Designing a minibinder for a GCN5 family acetyltransferase

The target is a GCN5 family acetyltransferase from Vibrionaceae.

Target sequence: MEISIINLNESHARSISKLISPLVEKYIFPTIDISMRHILLDSMSTENIEKYLASDYQYIGAFNEKSEIVGVAAIRGGTHLYHLFVRDDYQGNGLSRQLWQQIKYEVIDEKHPGRFTVNSSVNAESVYLKLGFQRMDGIRNRNGMVDIPMVLEPA

Starting minibinder: MRSRRDRPMSESDRRLVETFEEMARNGNFTPEELEDLFEMFLELAEEMPASDAAIRELRRIYRRYLRKVEQ

The two are predicted to dock like this:
């Protein structure tokens, strides 16, 4: 399996949305209230991802031999891990760790505080625990929008 | 790049504001639940990022419906 990882730009917004949206439906929707599903999914629309790419977000994408996007990571402001998604058929092979290590490497410099955050879905917590994140205050439930704020402290 | 302060509300900004107002209008929220909803929408607005006009509208809607809930 040959994977290339590159920095993404606005031209990739549709591809990112097409990758992420079905994964959100499959893995995140079951853990949030039905009334919150459209809010979450709309945040991952092509239009919104275009806005993220035009602002202080950095996206990287993993591509297979067919030039299909199979994984994505995004960090906001160099410290907040915003997206980490891997297509179903590429899961279980360390690609999430590879994406995380790559985007972390690209944002770390002498000025970086070494602290990262993520708002994990319930189903993704184990992935972030293995990456070294820990819960900040437990599970957060805001009117049925459920997540787990987590932090990675500097070594 | 132009500041988000200087831009009119985008289509996505309008959808965010309209969704919040629809939920605030139609929900039977306690004051605490309405505040939680509002803070969630402010977080979404910051993440987009939304225009300053959109953020002002979220606050206006929140204050309006908070007064109604407290009556």
């Amino acid at each position: 399996m040959e994977i290339s990882i590159i920095n993404l730009n606005e031209s990739h917004a549709r591809s990112i949305s097409k990758l992420i949206s079905p994964l959100v439906e499959k893995y995140i929707f079951p853990t949030i209230d039905i009334s919150m599903r459209h809010i979450l999914l709309d945040s991952m629309s092509t239009e919104n991802i275009e806005k993220y790419l035009a602002s202080d977000y950095q996206y990287i994408g993993a591509f297979n031999e067919k030039s299909e996007i199979v994984g994505v990571a995004a960090i906001r402001g160099g410290t907040h891990l915003y997206h980490l998604f891997v297509r179903d058929d590429y899961q279980g092979n360390g690609l999430s760790r590879q994406l995380w290590q790559q985007i972390k490497y690209e944002v770390i410099d002498e000025k970086h505080p070494g602290r990262f955050t993520v708002n994990s879905s319930v189903n993704a917590e184990s992935v972030y625990l293995k990456l070294g994140f820990q819960r900040m205050d437990g599970i957060r439930n805001r009117n049925g929008m459920v997540d787990i704020p987590m932090v990675l402290e500097p070594a | 790049m132009r500041s988000r302060r200087d831009r009119p509300m985008s289509e996505s900004d309008r959808r965010l504001v309209e969704t919040f107002e629809e939920m605030a209008r139609n929900g039977n929220f306690t004051p605490e639940e309405l505040e939680d909803l509002f803070e969630m929408f402010l977080e979404l607005a910051e993440e987009m990022p939304a225009s300053d006009a959109a953020i002002r509208e979220l606050r206006r809607i929140y204050r309006r419906y908070l007064r109604k809930v407290e009556q």

Every structure and binding outcome described here is predicted by computer rather than measured.

1. Which binds more strongly, the starting design or one carrying D13E, F29L and M48Q? Neither; they are predicted to be about equivalent. Binder E13 keeps the aspartate's salt bridge to target K51. Binder Q48 trades methionine's faint contacts for a hydrogen bond to that same lysine, while L29 gives up a slight touch on target N143. The starting design remains the parent, the base for further mutations.

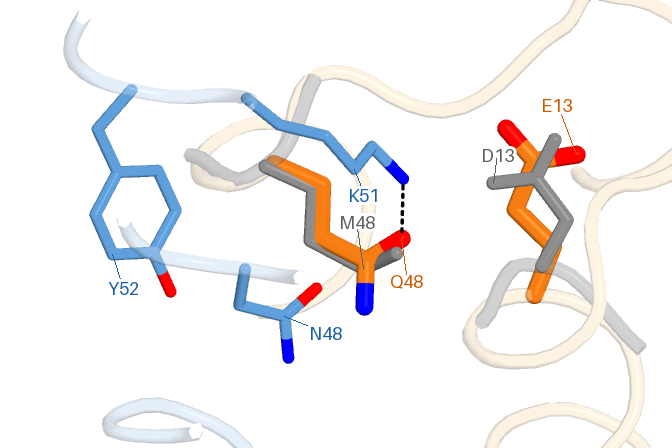
M48Q and D13E near target N48, K51 and Y52, with old side chains in gray, new ones in orange and target residues in blue. Throughout, dashed lines are the polar contacts of just the one model drawn; only those that persist from model to model count as bonds in the text.

2. Do D13H, L37M and M48L increase binding, decrease it or leave it unchanged? Predicted binding is about unchanged, so the parent stays. Binder H13 loses the salt bridge to target K51, but L48 settles against target N48, K51 and Y52. Binder M37, like the leucine, only grazes target N143. The added packing may offset the lost charge pair.

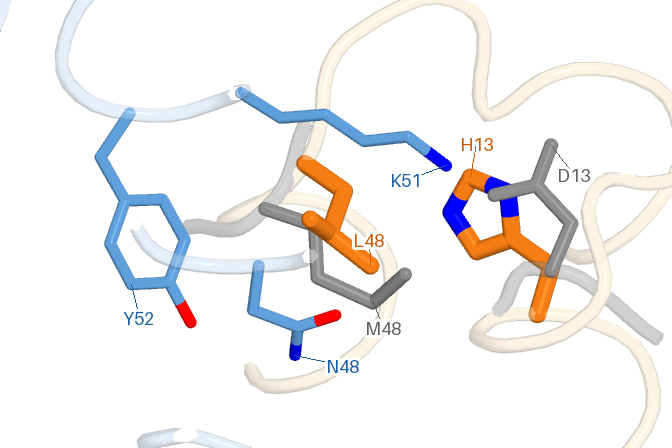
M48L and D13H beside target N48, K51 and Y52.

3. True or false: N26K, F29Y and M48Q strengthen binding? True, predicted binding improves, and this design becomes the parent. Binder Q48 now rests against target N48 and Y52, and the backbone of binder P49 gains a hydrogen bond to target K51. Binder K26 makes no lasting contact, and Y29 only brushes target N143. The glutamine may help, but it brought no overall gain with its partners in design 1.

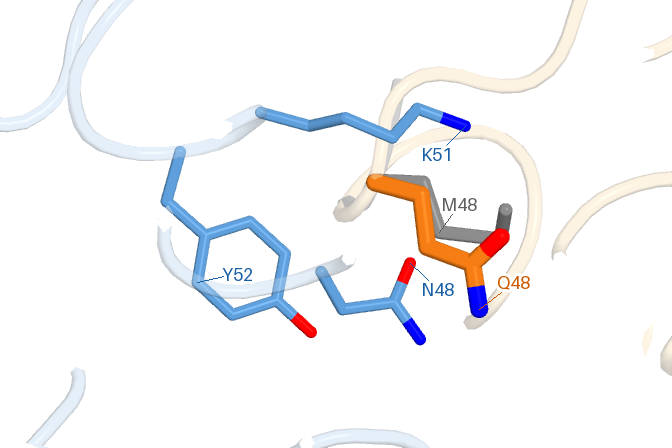
M48Q with target N48, K51 and Y52.

4. Should you expect D13V, M40L and F41L to boost binding? No, a large decline is predicted, and the parent is kept. In the parent, binder D13 pairs with target K51, M40 lies against target M36, R142 and M145, and F41 covers target I39. The new design cannot be placed reliably on the target. Removing a charge while reshaping the hydrophobic face may be too much at once.

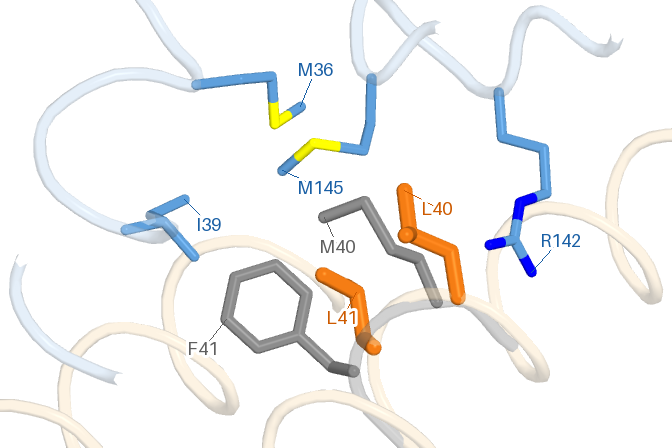
M40L and F41L near target M36, I39, R142 and M145.

5. How does a design with R15Q, E39D and P49E rank against the parent? The parent is predicted to bind far more strongly and stays. Neutral binder Q15 cannot keep arginine's salt bridges to target D42 and E47, and D39 loses a marginal contact with target R142. Binder E49 gains packing and a salt bridge to target R76, but sits near the negative target D56. That repulsion and the lost arginine plausibly outweigh the gains.

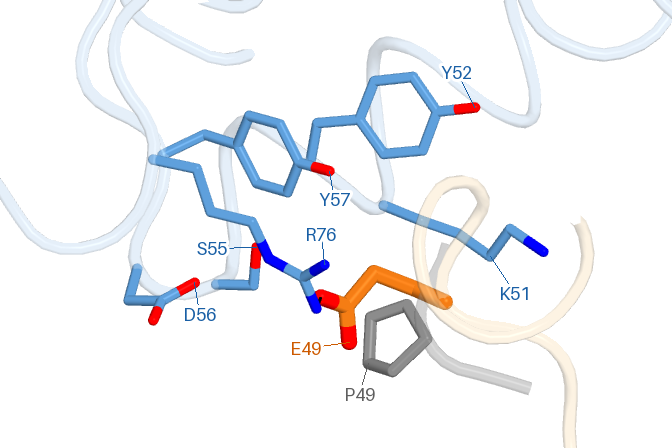
P49E among target K51, Y52, S55, D56, Y57 and R76.

6. Is binding raised, lowered or unaffected by E33M and M40E? It is predicted to be much lower, so neither mutation is kept. Binder E33 had a backbone hydrogen bond to target N143, and M40 sat against target M36, R142 and M145. No dependable bound structure emerges for the new design. Despite the nearby arginine, a glutamate probably fits poorly beside greasy methionines.

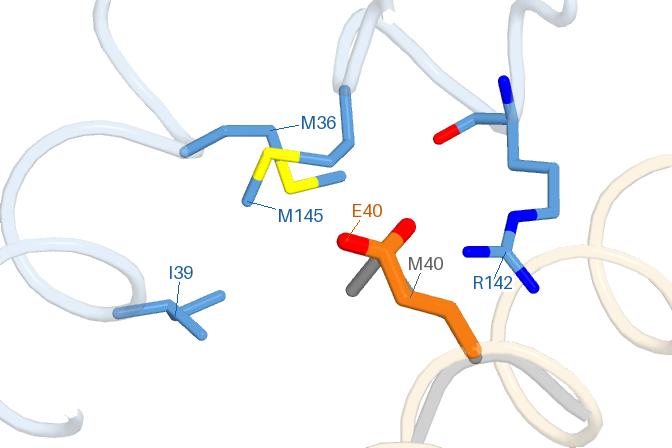
M40E near target M36, I39, R142 and M145.

7. Is it true that Y29I and F41N strengthen binding? No, modelled binding gets weaker, and the parent stands. Binder F41 lay against target I39, whereas the small, polar asparagine makes no lasting contact. Binder I29 also loses tyrosine's light touch on target N143. Uncovering the hydrophobic isoleucine on the target seems the likelier cost.

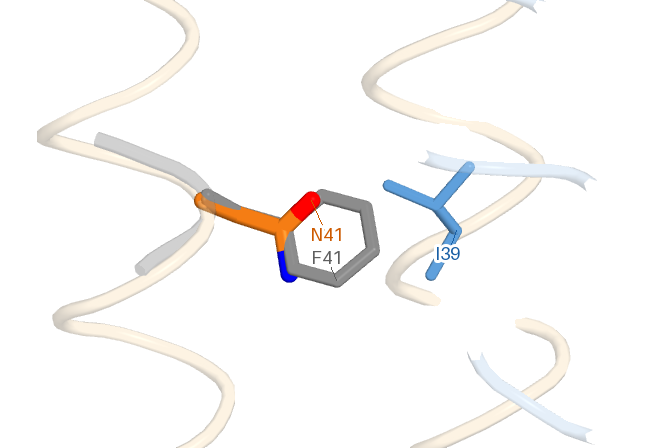
F41N beside target I39.

8. Are D13W and E47Q likely to boost binding? No, expect a steep decline; the parent stays. Binder D13 formed a salt bridge with target K51, while binder E47 hydrogen-bonded to target Y82 and, through its backbone, to target Y57. Both mutations remove a negative charge, and tryptophan adds bulk. The resulting complex is too uncertain to show which matters more.

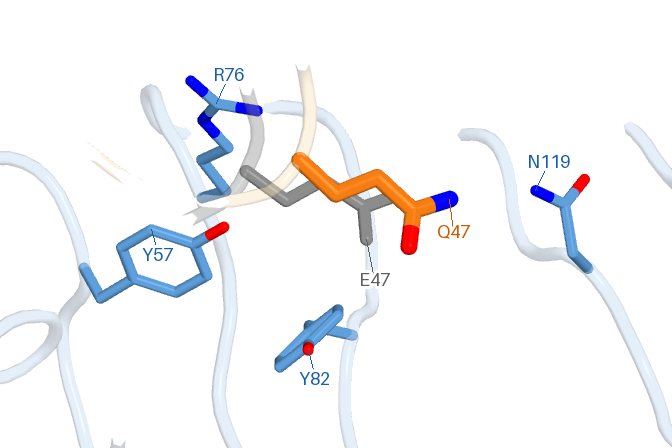
E47Q near target Y57, R76, Y82 and N119.

9. Which binds more strongly, the parent or a design with M40F and P49V? The new design is predicted to be stronger and becomes the parent. Binder F40 meets the same target M36, R142 and M145 as the methionine, perhaps fitting better with its broad, rigid ring. Binder V49 trades proline's backbone hydrogen bond for packing against target K51 and S55, and L37 moves onto target N143. Either mutation could account for the gain.

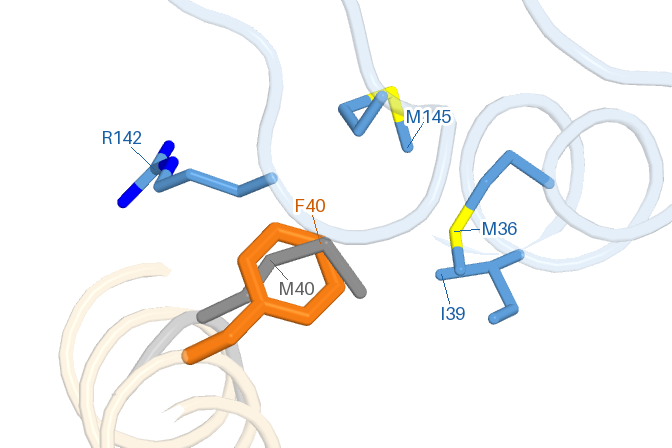
M40F with target M36, I39, R142 and M145.

10. Do S3R, S10R and T30S increase binding, decrease it or leave it alone? Computed binding is essentially unchanged, so the parent remains. Binder R10 exchanges serine's hydrogen bond to target E47 for contact with target K51. Binder loop positions 3 and 30 have no lasting contact before or after, which may explain their tolerance.

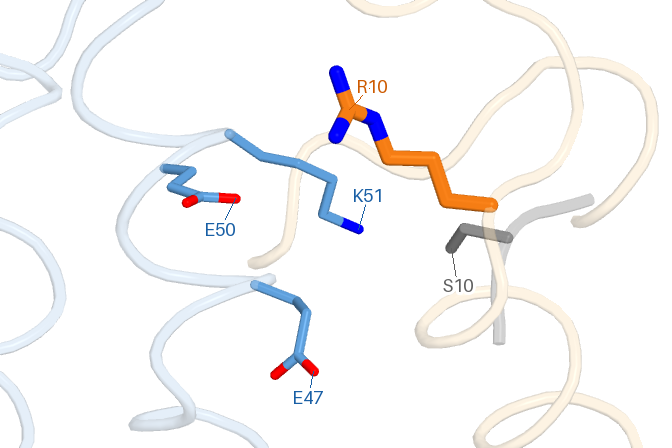
S10R near target E47, E50 and K51.

11. True or false: E11S, F40Y and E43R strengthen binding? False; predicted binding gets far weaker, and all are dropped. Binder S11 removes a negative charge near target E47, which ought to help. But binder R43 replaces a salt bridge to target R142 with a positive charge facing target R140 and R142, and Y40 loses the ring's contact with R142. The charge reversal is the most obvious suspect.

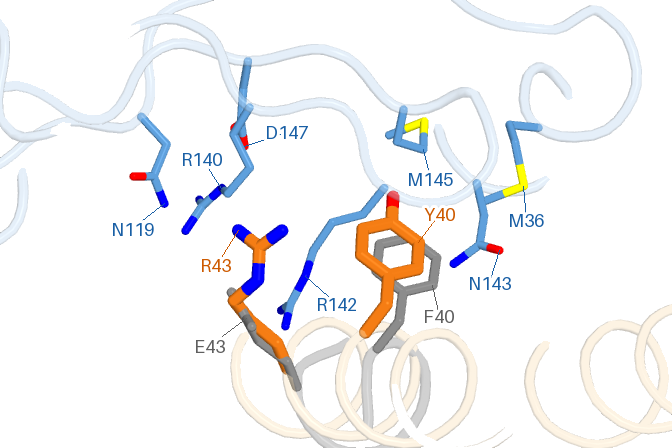
F40Y and E43R among target M36, N119, R140, R142, N143, M145 and D147.

12. Should you expect a boost from S3R, D13E and M23K? Yes, a boost is predicted, and this design becomes the parent. Binder M23 leaned on target M36, whereas K23 hydrogen-bonds to target S35 and N143. Binder E13 keeps the salt bridge to target K51, and R3 stays clear of the interface. Along the binder's first helix, S12, L16 and T19 gain contacts with target D42, I39 and H38 respectively, while hydrogen bonds from S10 and S12 disappear. S3R and D13E each appeared in neutral designs, which points to the lysine without proving it responsible.

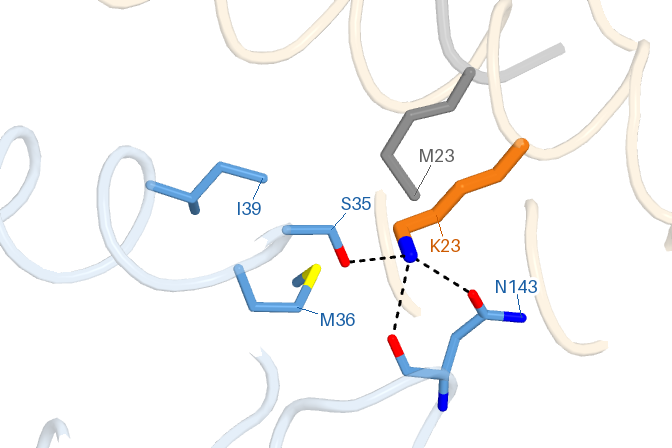
M23K near target S35, M36, I39 and N143.

13. Rank a design with K23R, F40Y and E47L against the parent: which is stronger? The parent is predicted to bind more strongly and is retained. Binder R23 still hydrogen-bonds to target S35 and N143 and adds a salt bridge to target D33. Binder Y40 keeps phenylalanine's partners, and L47 keeps the backbone bond to target Y57 while adding contact with target Y82. These contacts do not explain the decline, though binder F41 does slip off target I39 and Y29 loses its hydrogen bond to target N143.

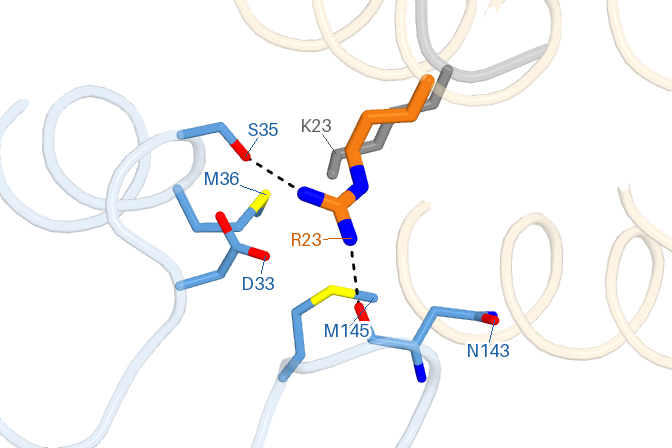
K23R with target D33, S35, M36, N143 and M145.

14. Does binding rise, fall or hold with L37M, L44S and A50F? It is predicted to fall sharply, leaving the parent in place. Binder M37 still meets target N143, and F50, like the alanine, only skims target K51. Binder S44 loses leucine's faint contacts with target M36 and I39, and binder L16 comes away from I39. Such small changes hardly explain the drop; perhaps L44 helps hold the binder's helices together.

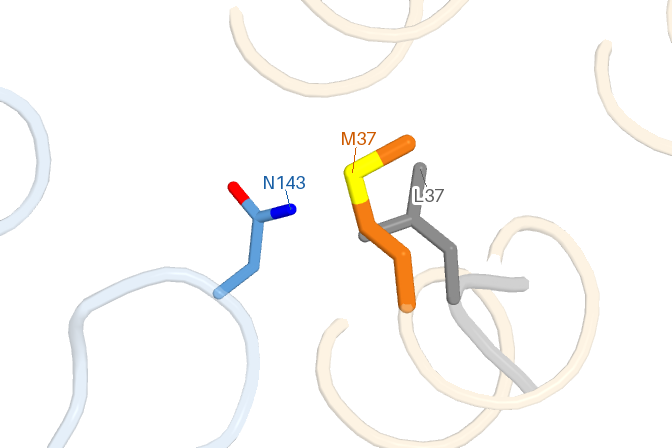
L37M beside target N143.

15. Is it true that R15K, L16F and T19L strengthen binding? No, predicted binding weakens, so the parent stays. Binder K15 keeps the charge but loses arginine's salt bridge to target D42 and its contact with target H38. Binder L19 lacks the hydroxyl with which threonine can hydrogen-bond to H38. Both F16 and L19 still reach target I39, so the polar losses are the likelier cause.

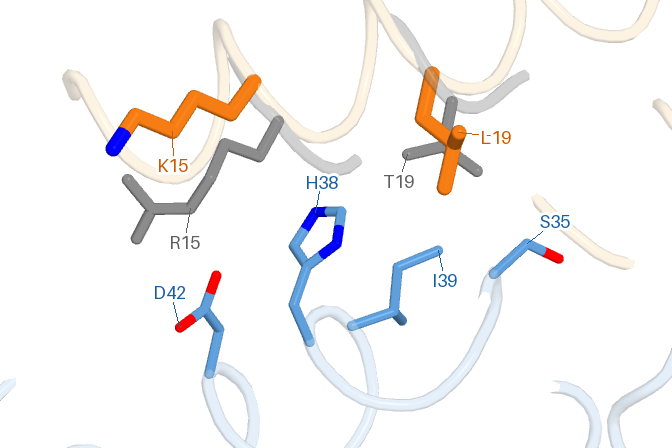
T19L and R15K near target S35, H38, I39 and D42.

16. Would you expect E13M, Y29N and V49S to boost binding? No, a large decline is predicted, and the parent is kept. Binder M13 loses the salt bridge to target K51, N29 loses the hydrogen bond to target N143, and S49 loses valine's packing against target Y52. Neighboring binder Q48 also leaves Y52, turning to target N48. The damage is spread across the interface and may be cumulative.

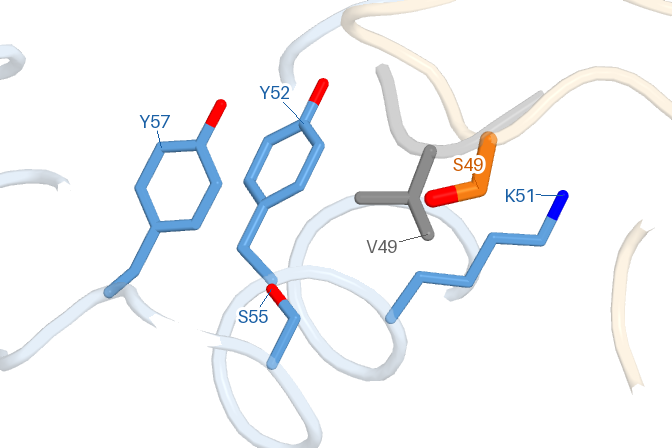
V49S near target K51, Y52, S55 and Y57.

The best design overall is design 12, which carries S3R, D13E, M23K, N26K, F29Y, M40F, M48Q and P49V. It is predicted to bind far better than the starting design, with a confidently modelled interface.

Final sequence: MRRRRDRPMSESERRLVETFEEKARKGNYTPEELEDLFEFFLELAEEQVASDAAIRELRRIYRRYLRKVEQ

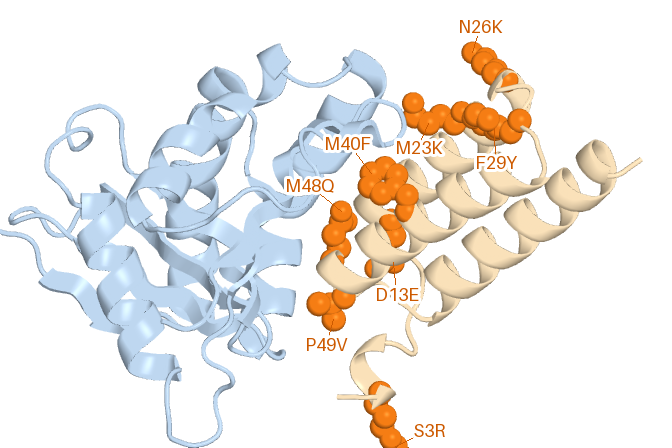
The final complex, with the target in pale blue, the binder in pale orange and side chains that differ from the start as orange spheres.

What does this target want from a binder? The predictions favor hydrophobic cover for target M36, I39 and M145, supplied by phenylalanines at binder positions 40 and 41 and leucine at 16. Around that patch they favor polar partners: binder K23 for target S35 and N143, Y29 for N143, and T19 for target H38. They also favor matched charges, with binder R15 facing target D42, E43 facing target R142, and an acid at 13 facing target K51, although one design lost that last pair without a net cost. Near target Y52, the favored binder residues are Q48 and a small hydrophobic V49.

The predictions disfavor leucine, glutamate or tyrosine at binder position 40, small polar residues at 41 or 44, a positive charge at 43, glutamate or serine at 49, hydrophobic residues at 13, and replacing R15 or E47 on the binder. Every mutation was tested alongside others, so these preferences are inferences from combinations.